A binder for this site on a GntR family transcriptional regulator from Corynebacterium hindlerae has to cover a mostly helical surface where leucines and other greasy side chains lie among charged ones. The problem is to bury the hydrocarbon without stranding a charge away from water or a partner. All structures here are computed, and every verdict on binding reflects a prediction model's score for the interface, with nothing measured.

Target sequence: MVSLNTENPAPLYLQLRDSIVCEITAGRLKRGSKLGSVRSVAADFGINPATVKQSYDLLQEQGIVVTRGRQGTFVAVNSIDLLVQQLGILLDQGFSAAEIRSCLAQLEQEHAR

Starting binder, a 76-residue minibinder that engages through two helices: SRRRRRGAGELTPAEREILRRRLMNIGSYLIELKRRLRAGGLSEEEEREVRANIAEGRAAIEDVLEEYEAEEAAAQ

Folding the sequences together gives this model.
């Protein structure tokens, strides 16, 4: 699920943050799961460790992960909590409930059987 | 203010793409759970848990949207 997209104008640290959010909402990263170390993730994706740390700092600032010193960085929320948080953000950005429902229904229909 | 969306009506193509992308990320929980049901291989207990989690996720989405709509109505 995590991939760098050269057509995406968003900074890499936001792309990485969004990918981690997606993994949590999909249930592939559960509350208590340990994220890769900054150095390991940077090596795996061929990106600057500062970029990975920037992503982790943003996730921590948003309460999505928690850093426990040398033990590492851990997912602090479950999929439902994050889903609710992300919906609230969309509503705060001005999308209406009707627009959100319509789009969700369309996406669910696209992925149904 | 939450009323900043006073443009020319419906979503622009760019706004629609942003919404679709964000909702794909949000909805991936339910999509993945449904995929597991379709793939098979789950025990009866596992199927019950997955179906319960799907229902819980749908209810959580609806609760948030209903709360927002109630707040909009009260502000009218």

Round 1 makes L23M/N25K in the binder's first helix. L23 lies against target L90, I100, C103 and L104, and N25 has a backbone hydrogen bond with target T25. By the score the pair is superior, and it becomes the running best. M23 adds target L87, while K25 rests on target C22. Flexible methionine may fill the hydrophobic pocket better, though neither mutation is tested alone.

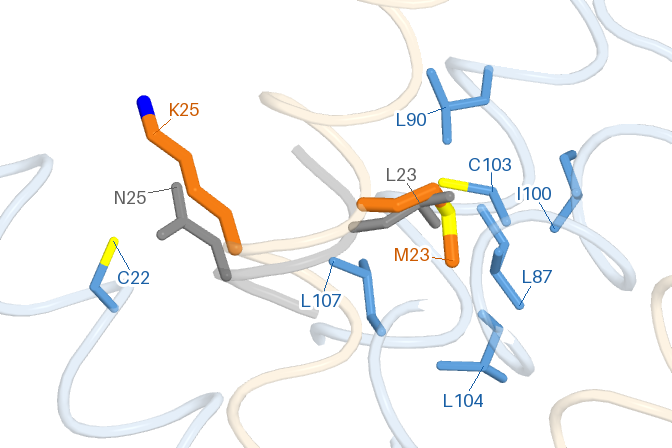
L23M/N25K near target C22, L87, L90 and I100, with old side chains gray, new ones orange and target residues blue. Here and below, any dashes link polar atoms that lie close in one sampled model; the text follows the consensus of the predictions, so the two can differ.

Round 2 tries R20H/E32R/R38K. R20 touches target L107 and pairs with E110, E32 has no steady partner, and R38 grazes target A112 and R113. The score is essentially unchanged, so the running best stays. H20 keeps L107 without the salt bridge, which may therefore be dispensable. R32 bonds to the backbone of target A26 but approaches the like-charged R28, and K38 remains peripheral.

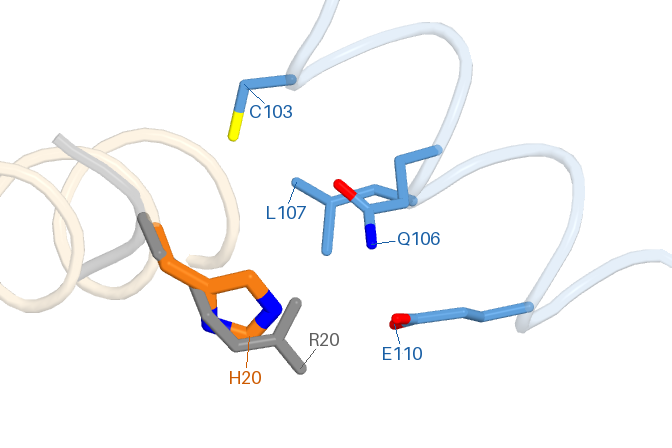
R20H beside target L107 and E110.

In round 3, I18Q/K34Q replaces a residue that brushes target F95 and one that pairs with target E108. The variant scores level and is not kept. Both glutamines make only glancing contacts, suggesting that neither original side chain contributes much.

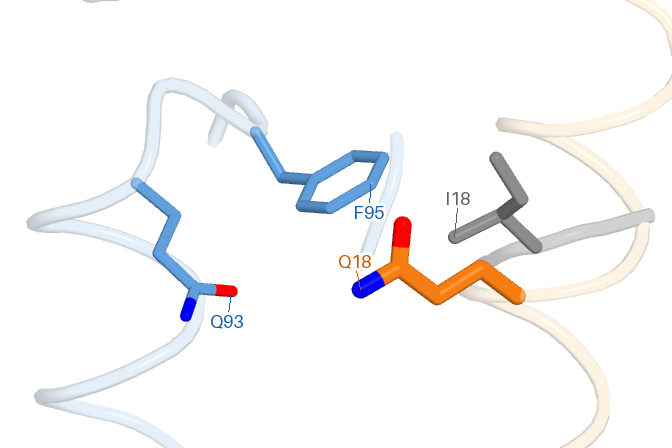
I18Q beside target Q93 and F95.

Round 4 is S28V/R36E/L65A. S28 skims target T25, R36 has no steady contact, and L65, on the second helix, nestles among target L91, A97, I100 and R101. This set is inferior by the score. V28 gains packing on target T25 and A26 and E36 stays free, but A65 hardly reaches the target. Lost hydrophobic bulk at 65 is the likeliest cost.

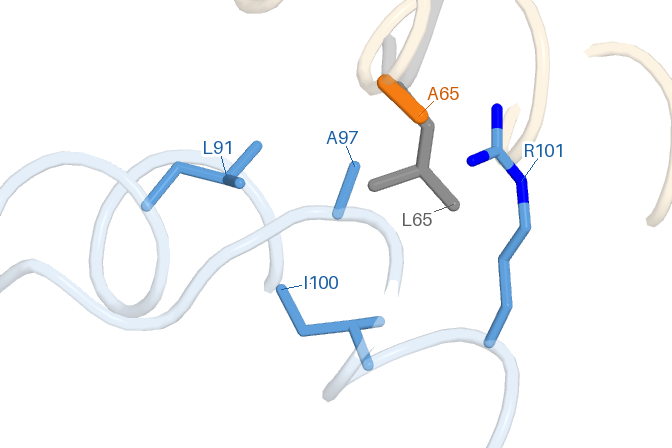
L65A with target L91, A97, I100 and R101.

Round 5 brings M24E/Y29W/Y68F. M24 lies on target L107, Y29 on target T25, S79 and I80, and Y68 on target L91. The score is about even, and the running best stands. E24 and F68 keep those partners, and W29 spreads onto target A26 and L83. There seems to be room for a larger ring, without a net reward.

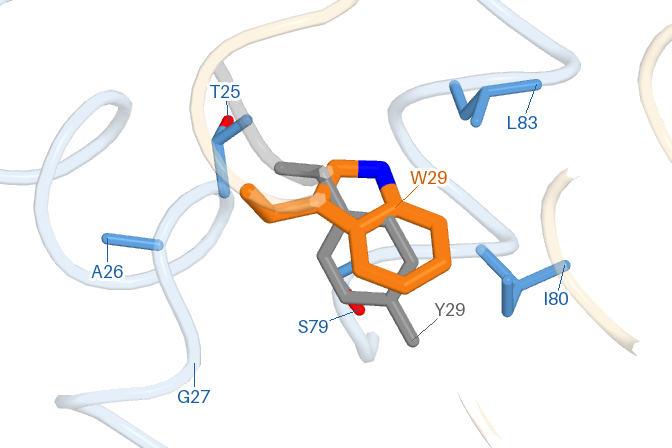
Y29W with target T25, A26, S79, I80 and L83.

Round 6 tests I26M/K34R, where I26 contacts target L83, Q86, L87 and L90 and K34 pairs with target E108. Neither superior nor inferior by the score, it is set aside. R34 preserves the salt bridge, while M26 holds only Q86 and L90. Staying hydrophobic may be enough at 26.

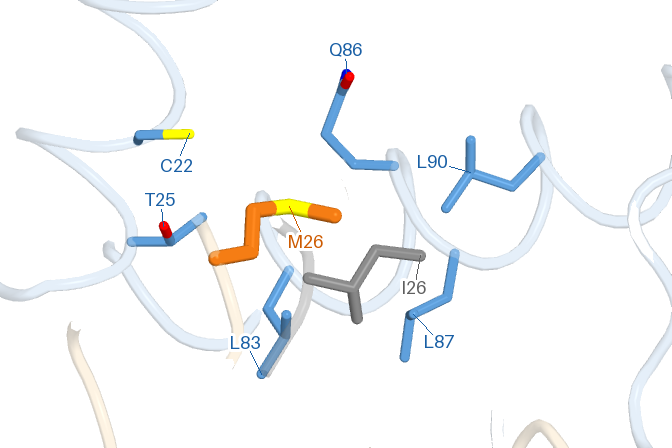
I26M with target L83, Q86, L87 and L90.

Round 7 combines R22Q/G27A/L30F. R22 touches target L90 and hydrogen-bonds to Q93, whereas G27 and L30 have no steady partners. The result is far superior by the score and becomes the running best. Q22 keeps both contacts without the charge, A27 meets target L107, and F30 reaches target L104 and E108. Binder R21 also picks up target N8. Filling unused space plausibly helps, as may alanine's preference for helices, but the credit cannot be divided.

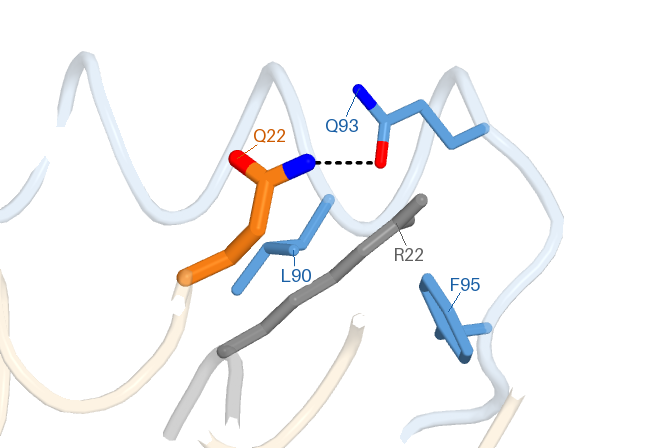
R22Q beside target L90, Q93 and F95.

Round 8 introduces L11F/F30P/E56P. L11, in a loop, rests on target F95 and E99, F30 on target L104 and E108, and E56 on target I80. The score rates it far inferior. F11 retains only F95, P30 loses its contacts and P56 scarcely meets I80. Besides the lost packing, two prolines probably disturb the helices, since proline cannot donate a backbone hydrogen bond.

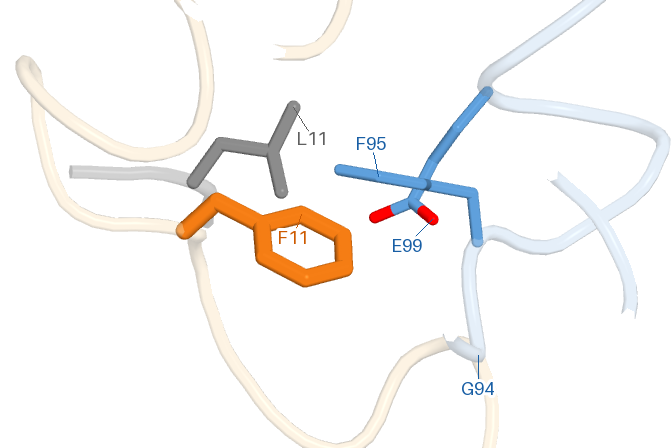
L11F beside target G94, F95 and E99.

Round 9 makes A27L/I31T, at residues lying against target L107 and H111 respectively. This pair is far inferior by the score. L27 finds no new partner, and T31 lets go of H111. Leucine may crowd a gap suited to alanine, or the smaller, polar threonine may give up useful packing.

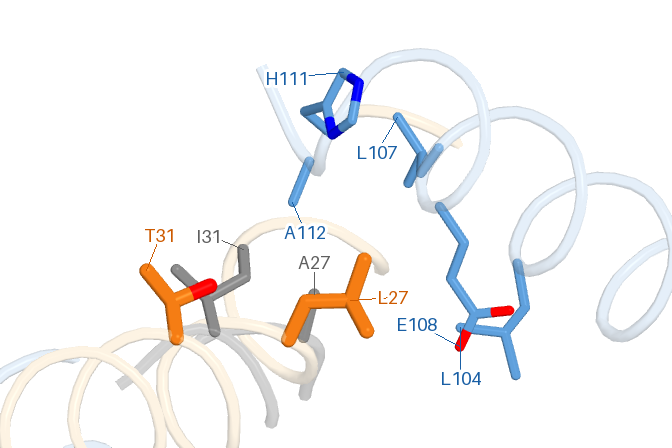
A27L/I31T with target L104, L107, E108 and H111.

In round 10 the mutations are L11F/Y29F/I61R. L11 touches target F95 and E99, Y29 covers target T25, S79, I80 and L83, and I61 sits on target L83 and L87. By the score, the variant is inferior by a wide margin. F29 keeps all its partners, F11 again loses E99, and R61 trades L83 for a salt bridge with target E108. A charge among leucines is a likely penalty, though F11 may contribute.

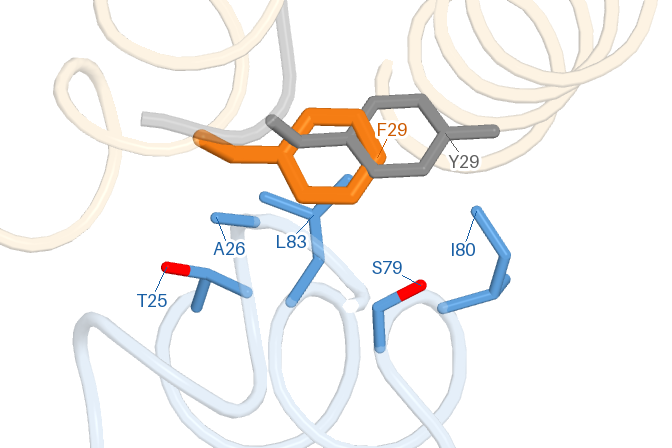
Y29F with target T25, S79, I80 and L83.

Round 11 applies I26R/L65Q. I26 now contacts target Q86 and L87, and L65 contacts target L87, L91, A97, I100 and R101. The outcome is far inferior by the score. No reliable binding arrangement emerges, so new contacts cannot be read. Polar groups at two hydrophobic positions are presumably costly to bury.

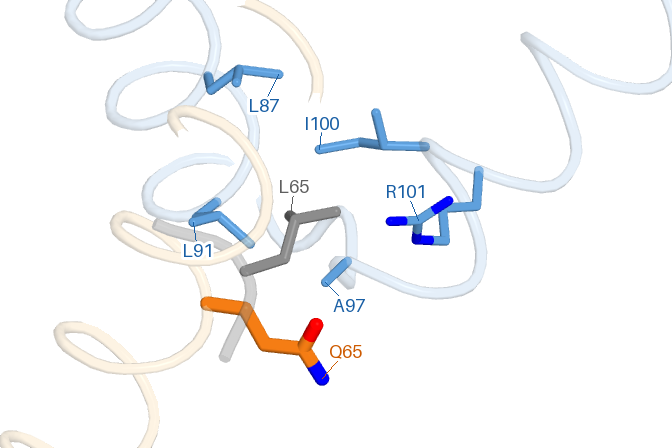
L65Q with target L87, L91, A97, I100 and R101.

Round 12 uses E32R/E62M/L65K. E32 now touches target A26 and pairs with R28, E62 pairs with target R101, and L65 fills its hydrophobic patch. This too scores as far inferior, and the model cannot place the binder with confidence. E32R was tolerated in an earlier background, so suspicion falls more on putting lysine in a greasy patch beside R101 while removing that arginine's partner at 62.

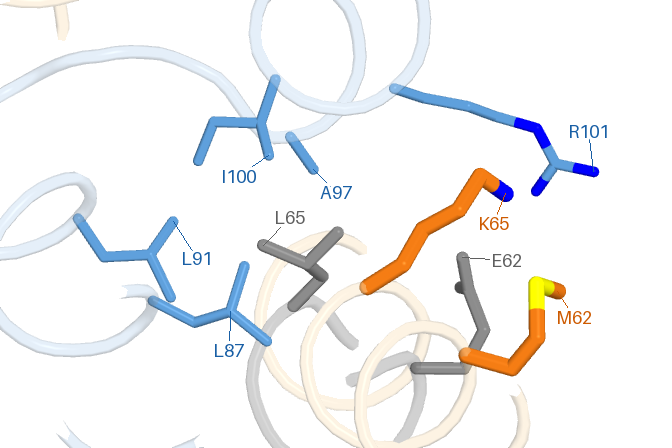
L65K/E62M with target L87, L91, I100 and R101.

Round 13 is S28L/R58K/I61K. S28 touches target C22, R58 pairs with target E108, and I61 lies on target L83 and L87. The score finds the combination inferior. L28 adds target A26, K58 loses its partner, and K61 shifts from L83 to target L104. As with arginine, a charge at 61 probably suits these leucines poorly.

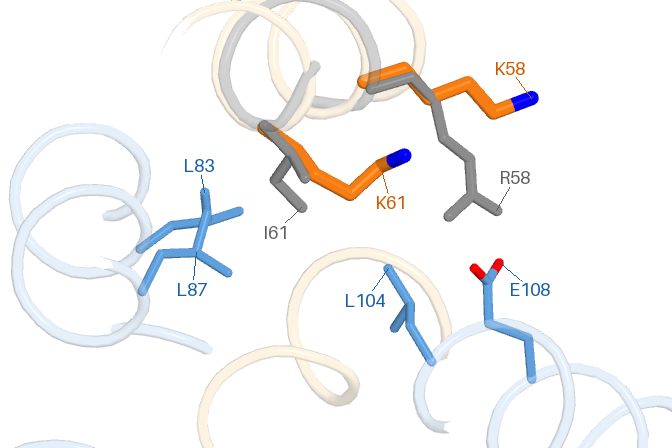
I61K/R58K with target L83, L87, L104 and E108.

Round 14 makes R21P/R58F/E69Y. R21 hydrogen-bonds to target N8, R58 pairs with target E108, and E69 touches target A97 and pairs with R101. The variant is inferior by the score. P21 loses N8, F58 only grazes the target, and Y69 keeps just A97. Either the lost polar links or the proline within a helix could account for it.

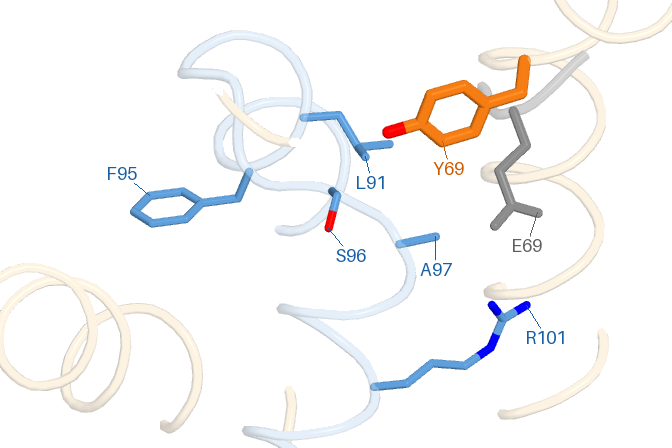
E69Y beside target A97 and R101.

Round 15 tries M23L/K25H. M23 sits among target L90, I100, C103 and L104. K25 now lies along target V21 and C22, pairs with D18 and hydrogen-bonds to Q86 and T25, with R17 nearby. By the score the change is far inferior. L23 keeps its partners and adds target L107, while H25 keeps most contacts but swaps the salt bridge for a hydrogen bond. The lost charge may matter, but such similar contacts hardly explain so large a drop.

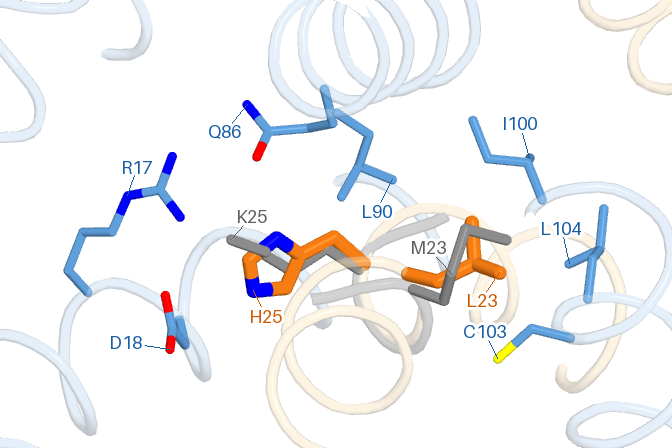
K25H/M23L with target D18, Q86, L90 and I100.

Round 16 tests M23I/I26M/Y29S. M23 occupies the same pocket, I26 touches target Q86 and L87, and Y29 spans target T25, S79, I80 and L83. The score marks it far inferior. I23 and M26 both gain neighbors, but S29 keeps only T25. Since I26M was tolerated earlier, the missing ring or the stiffer, branched side chain at 23 is the more probable cause.

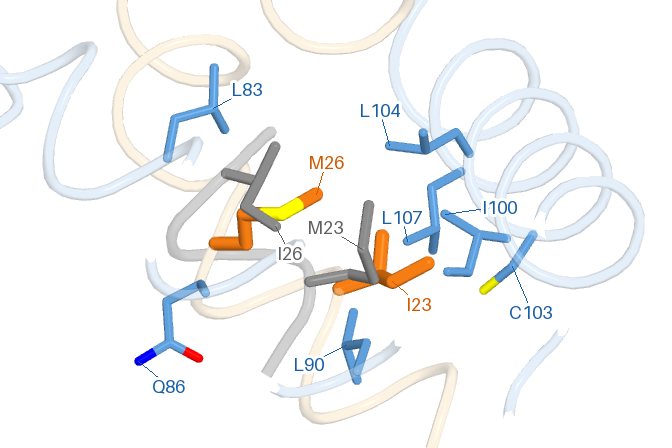
M23I/I26M with target L83, Q86, L90, I100 and L104.

The best design overall comes from round 7 and carries R22Q/L23M/N25K/G27A/L30F. It is far superior to the start by the score, with a confidently predicted interface.

Final sequence: SRRRRRGAGELTPAEREILRRQMMKIASYFIELKRRLRAGGLSEEEEREVRANIAEGRAAIEDVLEEYEAEEAAAQ

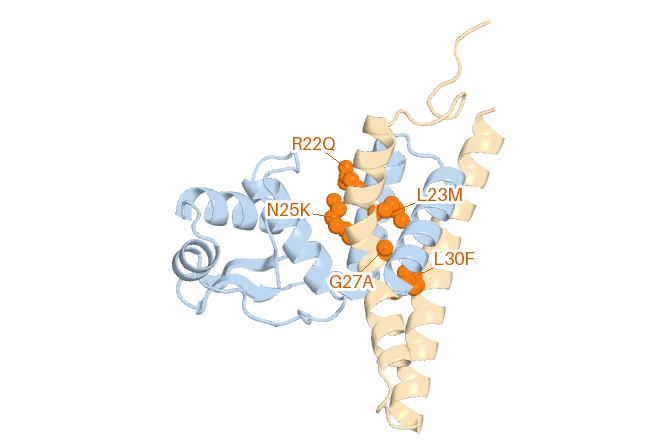
The final complex, with the target pale blue, the binder pale orange and side chains that differ from the start as orange spheres.

The predictions favor continuous hydrophobic cover of the target's helices, with the caution that every mutation was scored alongside others. On the binder's first helix, that means methionine at 23 against target L90 and I100, a nonpolar residue at 26, a small alanine at 27 facing target L107, aromatic rings at 29 and 30, and isoleucine at 31 on target H111. On the second, I61 and L65 cover the target's stretch from L83 to L91.

Around this core, the favored design has a neutral Q22 bonded to target Q93, K25 paired with target D18, and E62 and E69 paired with target R101. Salt bridges from binder positions 20 and 34 look optional. The predictions disfavor variants with charge at 26, 61 or 65, small residues at 29 or 65, or proline within the helices.